User: What surface does this minibinder cover on its target, a GPW/gp25 family protein from Enterobacterales?

Target: MSRNTGGALSETAHIRQSVQDILSTPTGTRVMLPEYGSDLQALVDAPDDRLTQIRAVMATAVALDSWEPRITVQAVSVARTAAGRLSIDLAATDTETGKIIALEGLTV

Starting binder: NEERKKRREEALEEFEELSAEFKEEFDKKGFPKELYELFYKLPDYLRDNIDKFTLTAIENIYNTFIQAVEKYNEDEQ

Co-folded model of the target and the binder:
């Protein structure tokens, strides 16, 4: 049950939800908008090497700059968790405020 | 209509200038050949999808790629 204090999530919390959705939605999943999402799911099963990590950084940056206009991505760091999933930390500029926000622990 | 066409032409012109600067910087860094194919296709992808990106976003995408490769190349693994 969501906590309904004030009746609204912060803008950062809304942005985080959207970012997580974009990164977790494989492209081609939405019938009406097949380009929506990212290719990160395909990289989860790829070898754990430098090329895959760079591809994951690029897939993240391209997907978010394509589909989340409230931020402009500044930096992306990708690592694998102990379970083999991708953990993504990013720094982005909020396009309305100009301030840097950090979204950490995004998991694909 | 004619204003939209002019704006698109101006955006593409600025995109090509930015992409040329990016390619020059990429060449100076000496990236691995596997990344070169990805990096070579990136401007074509962005051009085909220019409507989805601002020039600021494109610049950030290019810088993000360079930073990621520099970080991982420094590890020399």
């Amino acid at each position: 049950m969501s906590r309904n204090t004030g009746g609204a999530l912060s803008e950062t919390a809304h942005i985080r939800q959207s970012v997580q959705d974009i990164l977790s939605t494989p492209t081609g999943t939405r019938v009406m908008l097949p380009e929506y999402g990212s290719d990160l799911q395909a990289l989860v099963d790829a070898p754990d090497d430098r090329l895959t990590q760079i591809r994951a950084v690029m897939a993240t940056a391209v997907a978010l700059d394509s589909w989340e206009p409230r931020i402009t991505v500044q930096a992306v760091s990708v690592a694998r968790t102990a379970a083999g999933r991708l953990s993504i930390d990013l720094a982005a500029t909020d396009t309305e405020t100009g301030k840097i926000i950090a979204l950490e622990g995004l998991t694909v | 209509n004619e204003e939209r066409k002019k704006r698109r032409e101006e955006a593409l012109e600025e995109f090509e200038e930015l992409s040329a600067e990016f390619k020059e910087e990429f060449d100076k860094k000496g990236f691995p050949k596997e990344l070169y194919e990805l990096f070579y296709k990136l401007p074509d992808y962005l051009r085909d999808n220019i409507d989805k990106f601002t020039l600021t976003a494109i610049e950030n995408i290019y810088n993000t790629f360079i930073q990621a490769v520099e970080k991982y190349n420094e590890d020399e693994q």

Model: The binder's second and third helices cover a largely hydrophobic helical face, including target Leu51, Ile54, Val57, Met58 and Val62, and reach an adjacent strand. Target Arg50 and Asp65 flank this patch. All structures and outcomes here come from computational prediction, not from experiments.

User: What happens with tryptophan in place of the binder's Glu34, alanine in place of Leu38 and proline in place of Leu42?

Model: Predicted binding is greatly reduced. Originally, Glu34 rests against target Leu51, while the leucines graze target Arg55 and Met58. The variant has no reliable placement. Proline may disrupt the second helix, but its effect is not isolated.

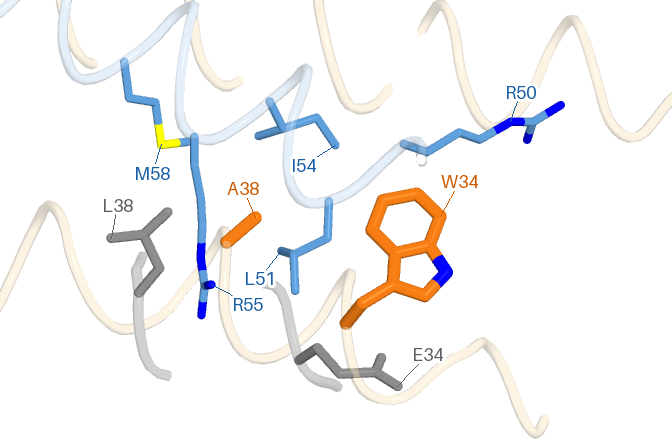
Tryptophan in place of Glu34 and alanine in place of Leu38 near target Leu51 and Arg55, with old side chains gray, new ones orange and target residues blue. The close-ups each come from a single predicted structure, whose polar contacts are dashed; a bond that most other predictions lack is treated as absent in the text.

User: And lysine in place of Asn60, with leucine in place of Tyr72?

Model: The modelled interface deteriorates sharply. Asn60 only skims the target strand, but Tyr72 lies against target Arg50, Gln53 and Ile54 and hydrogen-bonds to the backbone of target Val78. Leucine's side chain cannot make that bond, a possible cause, though the new arrangement is uncertain.

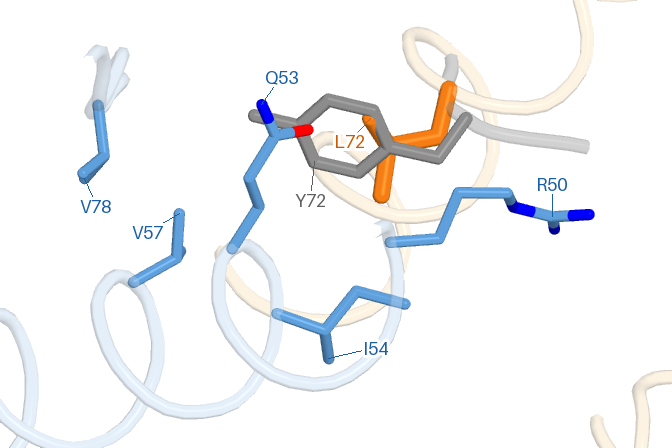
Leucine in place of Tyr72, near target Arg50, Ile54 and Val78.

User: What about valine in place of Leu35, methionine in place of Phe65 and glutamate in place of Gln67?

Model: This is a far poorer predicted binder, with no dependable docking. Leu35 and Phe65 normally cover target Leu51, Ile54 and Met58 between them, while Gln67 brushes target Gln74. Shorter valine and flexible methionine may loosen that hydrophobic cover.

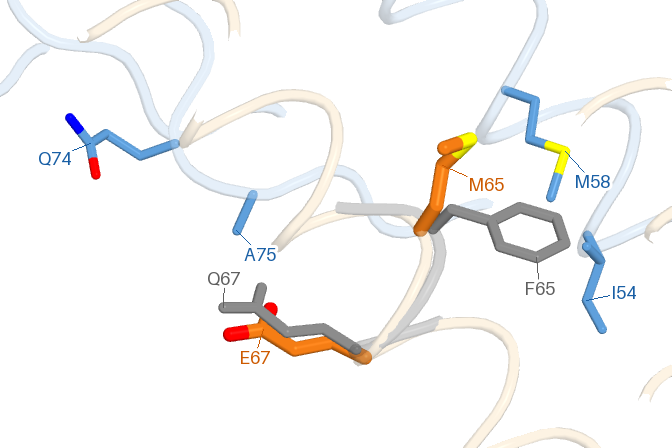
Methionine in place of Phe65 and glutamate in place of Gln67, near target Met58 and Gln74.

User: Isoleucine in place of Leu18, tyrosine in place of Lys52 and valine in place of Tyr72?

Model: Predicted affinity decreases. In the starting design, Leu18 has no stable target contact and Lys52 leans on target Trp67. The new contacts are uncertain, but valine lacks both the reach and the hydroxyl of Tyr72.

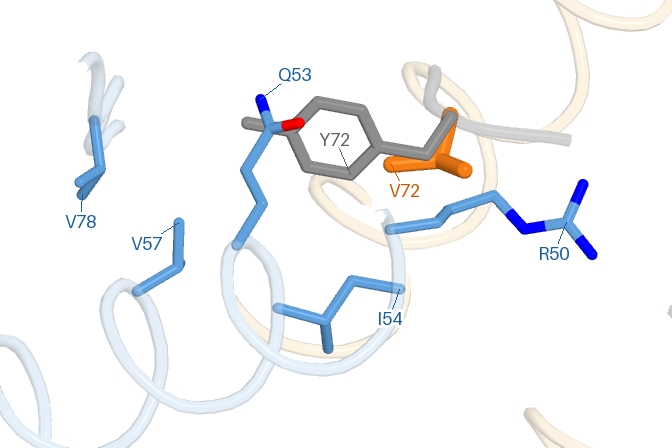
Valine in place of Tyr72, near target Gln53 and Val78.

User: Suppose valine in place of Tyr72 comes with methionine in place of Ala68?

Model: That is expected to be a much weaker binder, so the starting design remains the best design so far. Ala68 sits against target Val57, where methionine may be too long. Without a trustworthy pose, crowding is only a guess, and the tyrosine is lost too.

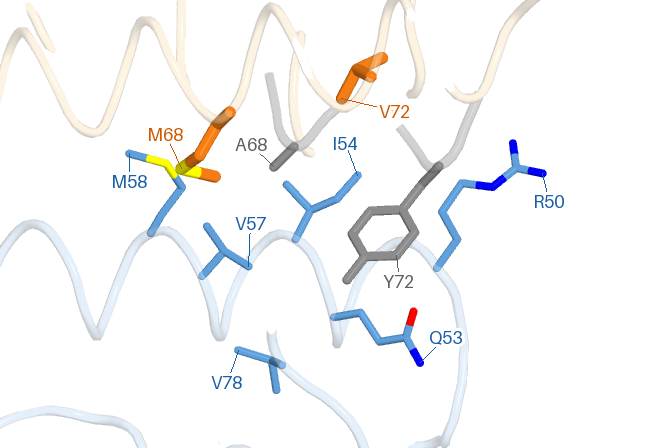
Valine in place of Tyr72 and methionine in place of Ala68, overlaid on the earlier pose near target Ile54 and Val57.

User: How does aspartate in place of Glu34 fare, with isoleucine in place of Thr64?

Model: The modelled interface improves, and both mutations carry forward. Thr64 only grazes the target's helix and strand, whereas Ile64 settles against target Val73, Gln74 and Ala75, suggesting that a larger nonpolar group suits this junction. Asp34 eases away from target Leu51. Elsewhere, binder Lys52 gains a salt bridge with target Glu35, and binder Ala68 reaches target Ile54.

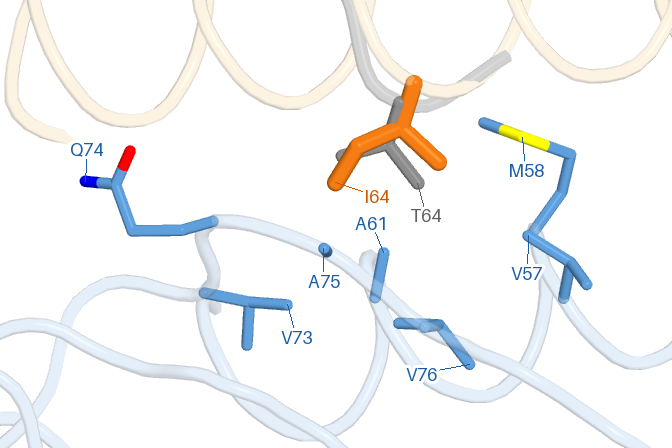
Isoleucine in place of Thr64, beside target Val73, Gln74 and Ala75.

User: Next, lysine in place of Gln67 and isoleucine in place of Tyr72?

Model: Predicted binding is reduced relative to the best design so far. Lys67 adds a hydrogen bond to the backbone of target Gln74, and Ile72 still meets target Arg50 and Ile54, but binder Ile61 loses target Val62. These contacts do not clearly explain the decline.

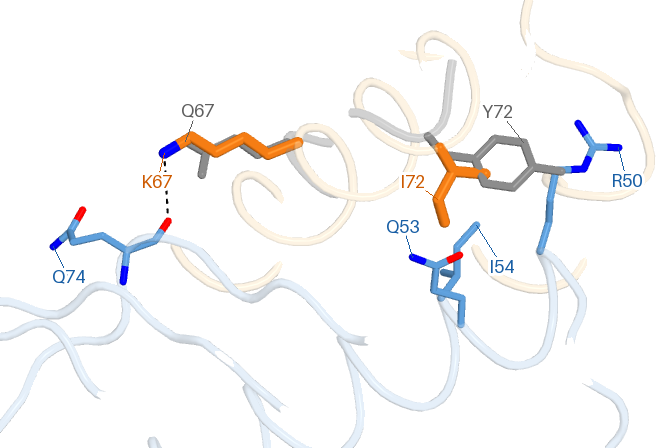
Isoleucine in place of Tyr72 and lysine in place of Gln67, near target Ile54 and Gln74, with the old binder overlaid on the new pose.

User: What of aspartate in place of Glu16, threonine in place of Pro43 and asparagine in place of Glu76?

Model: Predicted affinity increases greatly, and all three are kept. Asn76 rests against target Arg50, where glutamate makes no lasting contact. Positions 16 and 43 stay off the interface. Binder Leu38 and Leu42 now engage target Ile54 and Met58 respectively, while binder Leu35 leaves target Ile54. Removing proline may regularize the second helix, though this step cannot apportion credit.

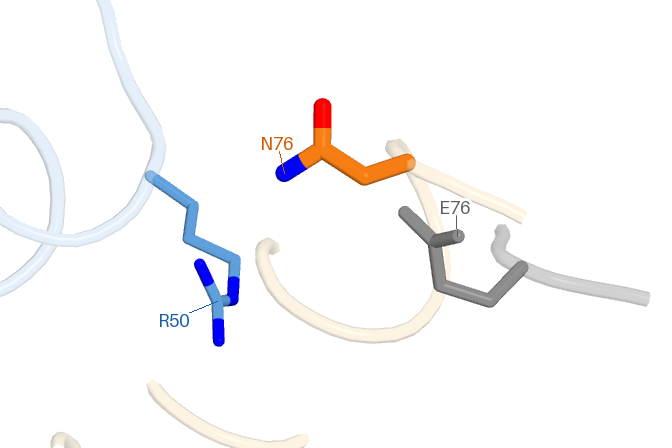
Asparagine in place of Glu76 beside target Arg50, with the old binder overlaid on the new pose.

User: Phenylalanine in place of Ile64, with leucine in place of Phe65?

Model: The modelled interface deteriorates badly. Phe64 spreads further along the strand, but binder Asn60 loses its hydrogen bond to the backbone of target Val73. Leu65 keeps target Met58 and loses target Ile54. Shifting bulk between these neighbours may unseat the helix.

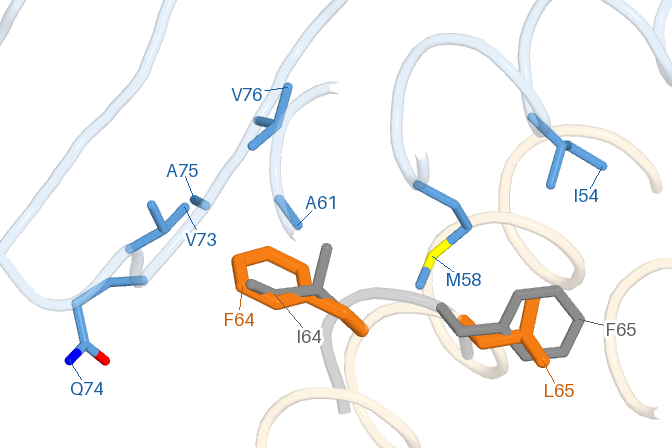
Phenylalanine in place of Ile64 and leucine in place of Phe65, near target Ile54, Met58 and Val73.

User: And isoleucine in place of Phe65, with phenylalanine in place of Asn76?

Model: Predicted affinity decreases steeply. Ile65 meets target Val57 and Met58 but misses target Ile54, and Phe76 gives up target Arg50. The Phe65 ring appears to span target Ile54 and Met58 in a way smaller aliphatic groups cannot.

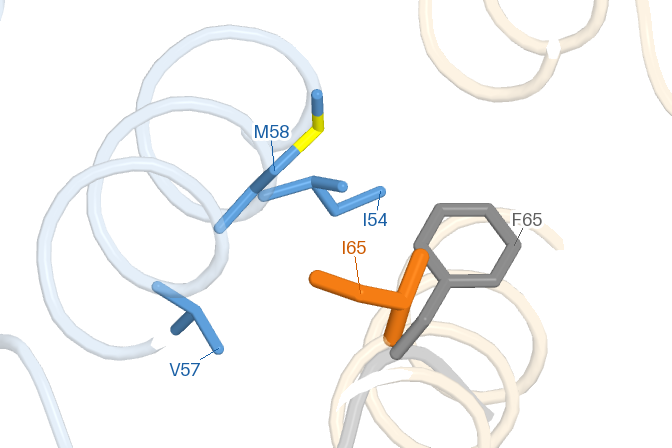
Isoleucine in place of Phe65, near target Ile54, Val57 and Met58.

User: What if phenylalanine goes in place of both Tyr72 and Asn76?

Model: The result is a poorer predicted binder. Phe76 does contact target Arg50 here. Phe72 retains target Gln53 and Ile54 but loses target Arg50 and the hydrogen bond to target Val78, which suggests that tyrosine's hydroxyl is useful.

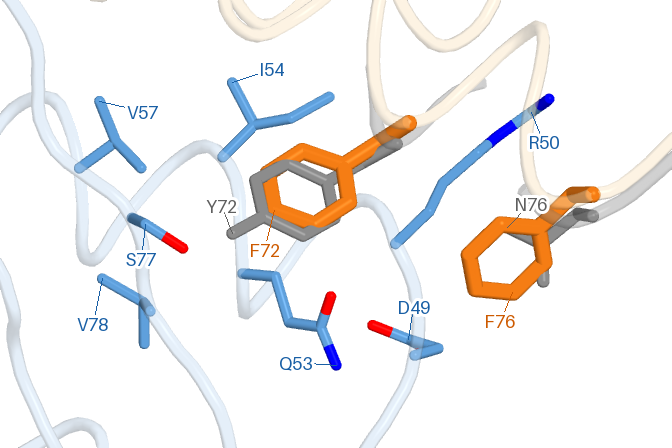
Phenylalanine in place of Tyr72 and Asn76, near target Arg50, Gln53 and Val78.

User: Alanine in place of Asp34, isoleucine in place of Phe53 and lysine in place of Gln67?

Model: Predicted binding is sharply reduced. In the best design so far, Asp34 forms a salt bridge with target Arg50, which uncharged alanine cannot supply. Ile53 scarcely reaches target Asp65, where the ring rests, and position 67 stays peripheral. Either loss could matter.

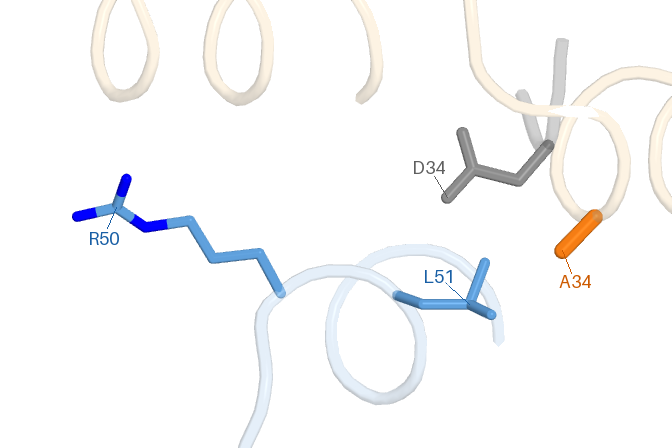
Alanine in place of Asp34, near target Arg50 and Leu51.

User: How about glutamate in place of Pro32 and isoleucine in place of Ala68?

Model: This is expected to be a weaker binder. Glu32 makes no stable contact, although proline there brushes target Arg50. Ile68 keeps target Ile54 but loses target Val57, and the binder's Asp34 salt bridge and Tyr72 hydrogen bond disappear. Extra bulk may displace the helix.

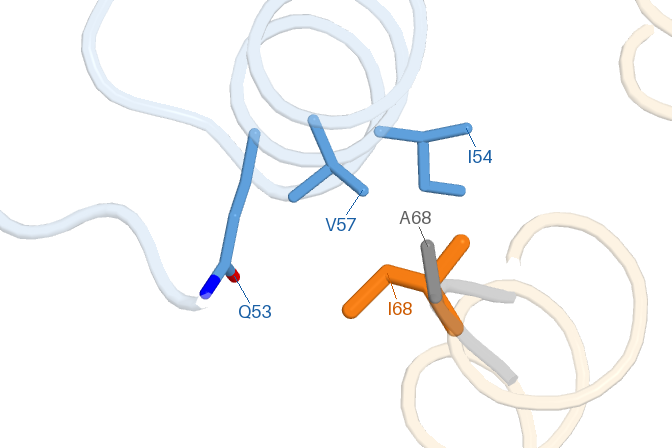
Isoleucine in place of Ala68, near target Ile54 and Val57.

User: Aspartate in place of Glu37, with phenylalanine in place of Ile61?

Model: Predicted binding is improved, so both mutations stay. Position 37 has no steady partner before or after. Phe61 keeps isoleucine's contacts with target Val62 and Asp65 and adds target Ala61, while binder Phe53 leaves target Asp65. The ring plausibly fills space over the small alanine, though it is not tested alone.

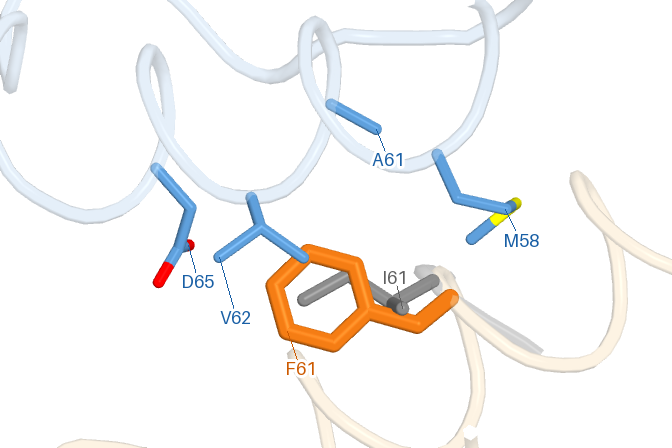
Phenylalanine in place of Ile61, near target Ala61, Val62 and Asp65.

User: What follows from isoleucine in place of Leu38, leucine in place of Phe65 and tyrosine in place of Lys71?

Model: The modelled interface deteriorates. Ile38 keeps the same partners, Tyr71 loses a glancing contact with target Ser77, and Leu65 again misses target Ile54. Binder Asp37 gains a salt bridge with target Arg55, but binder Lys41 brings a like charge close, and binder Leu42 loses target Met58. Thinner hydrophobic packing may outweigh the new pairing.

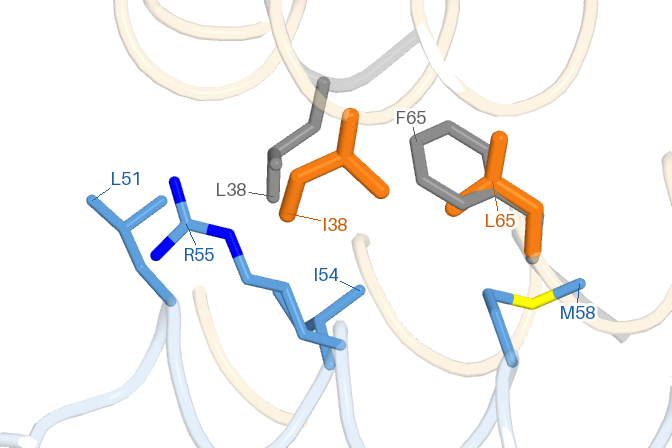
Isoleucine in place of Leu38 and leucine in place of Phe65, near target Ile54, Arg55 and Met58.

User: Isoleucine in place of Phe31 and alanine in place of Tyr45?

Model: Predicted affinity decreases. Position 31 has no regular target contact either way, while Ala45 cannot reach target Val62 as tyrosine does, probably leaving it less covered. Binder Asn73 also loses a hydrogen bond to target Arg50.

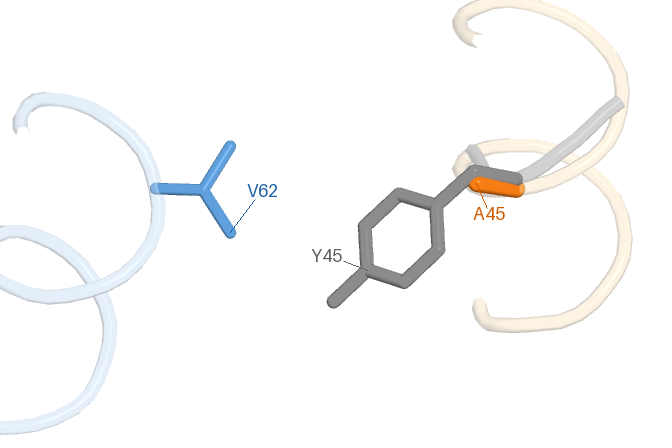
Alanine in place of Tyr45, near target Val62.

User: And glutamine in place of Lys52, tryptophan in place of Phe61 and leucine in place of Val69?

Model: That gives a much poorer predicted binder, with no credible placement. Lys52 has no settled contact by this step, but Phe61 lies on the target helix and Val69 against target Ile54. Enlarging both may overfill the interface.

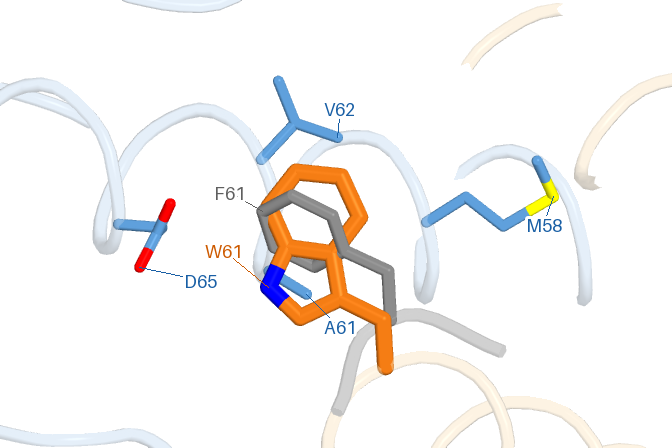
Tryptophan in place of Phe61, near target Ala61, Val62 and Asp65.

User: Which design is best overall?

Model: The one that combines aspartate in place of Glu16, Glu34 and Glu37, threonine in place of Pro43, phenylalanine in place of Ile61, isoleucine in place of Thr64 and asparagine in place of Glu76. Its interface is confidently modelled, and it is expected to be a far stronger binder than the starting design.

Final binder: NEERKKRREEALEEFDELSAEFKEEFDKKGFPKDLYDLFYKLTDYLRDNIDKFTLTAIENFYNIFIQAVEKYNEDNQ

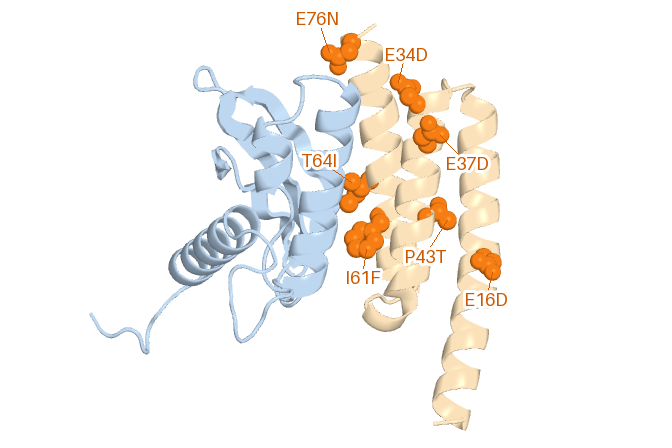
The final complex, with the target pale blue, the binder pale orange and side chains that differ from the start as orange spheres.

User: So what does this target want from a binder?

Model: The predictions favor a fitted hydrophobic centre: binder Phe65 across target Ile54 and Met58, Phe61 over target Ala61 and Val62, and Ile64 between the target's helix and strand. Binder Leu38, Leu42, Tyr45, Val69 and a small Ala68 complete it. At the rim, they favor polar partners for target Arg50 (binder Asp34, Asn73 and Asn76) and hydrogen bonds from binder Asn60 and Tyr72 to the strand's backbone.

They disfavor replacing binder Phe65 or Tyr72, adding further bulk at positions 61, 64, 68 or 69, and having proline within the second helix. Because the mutations come in groups, each preference remains an inference.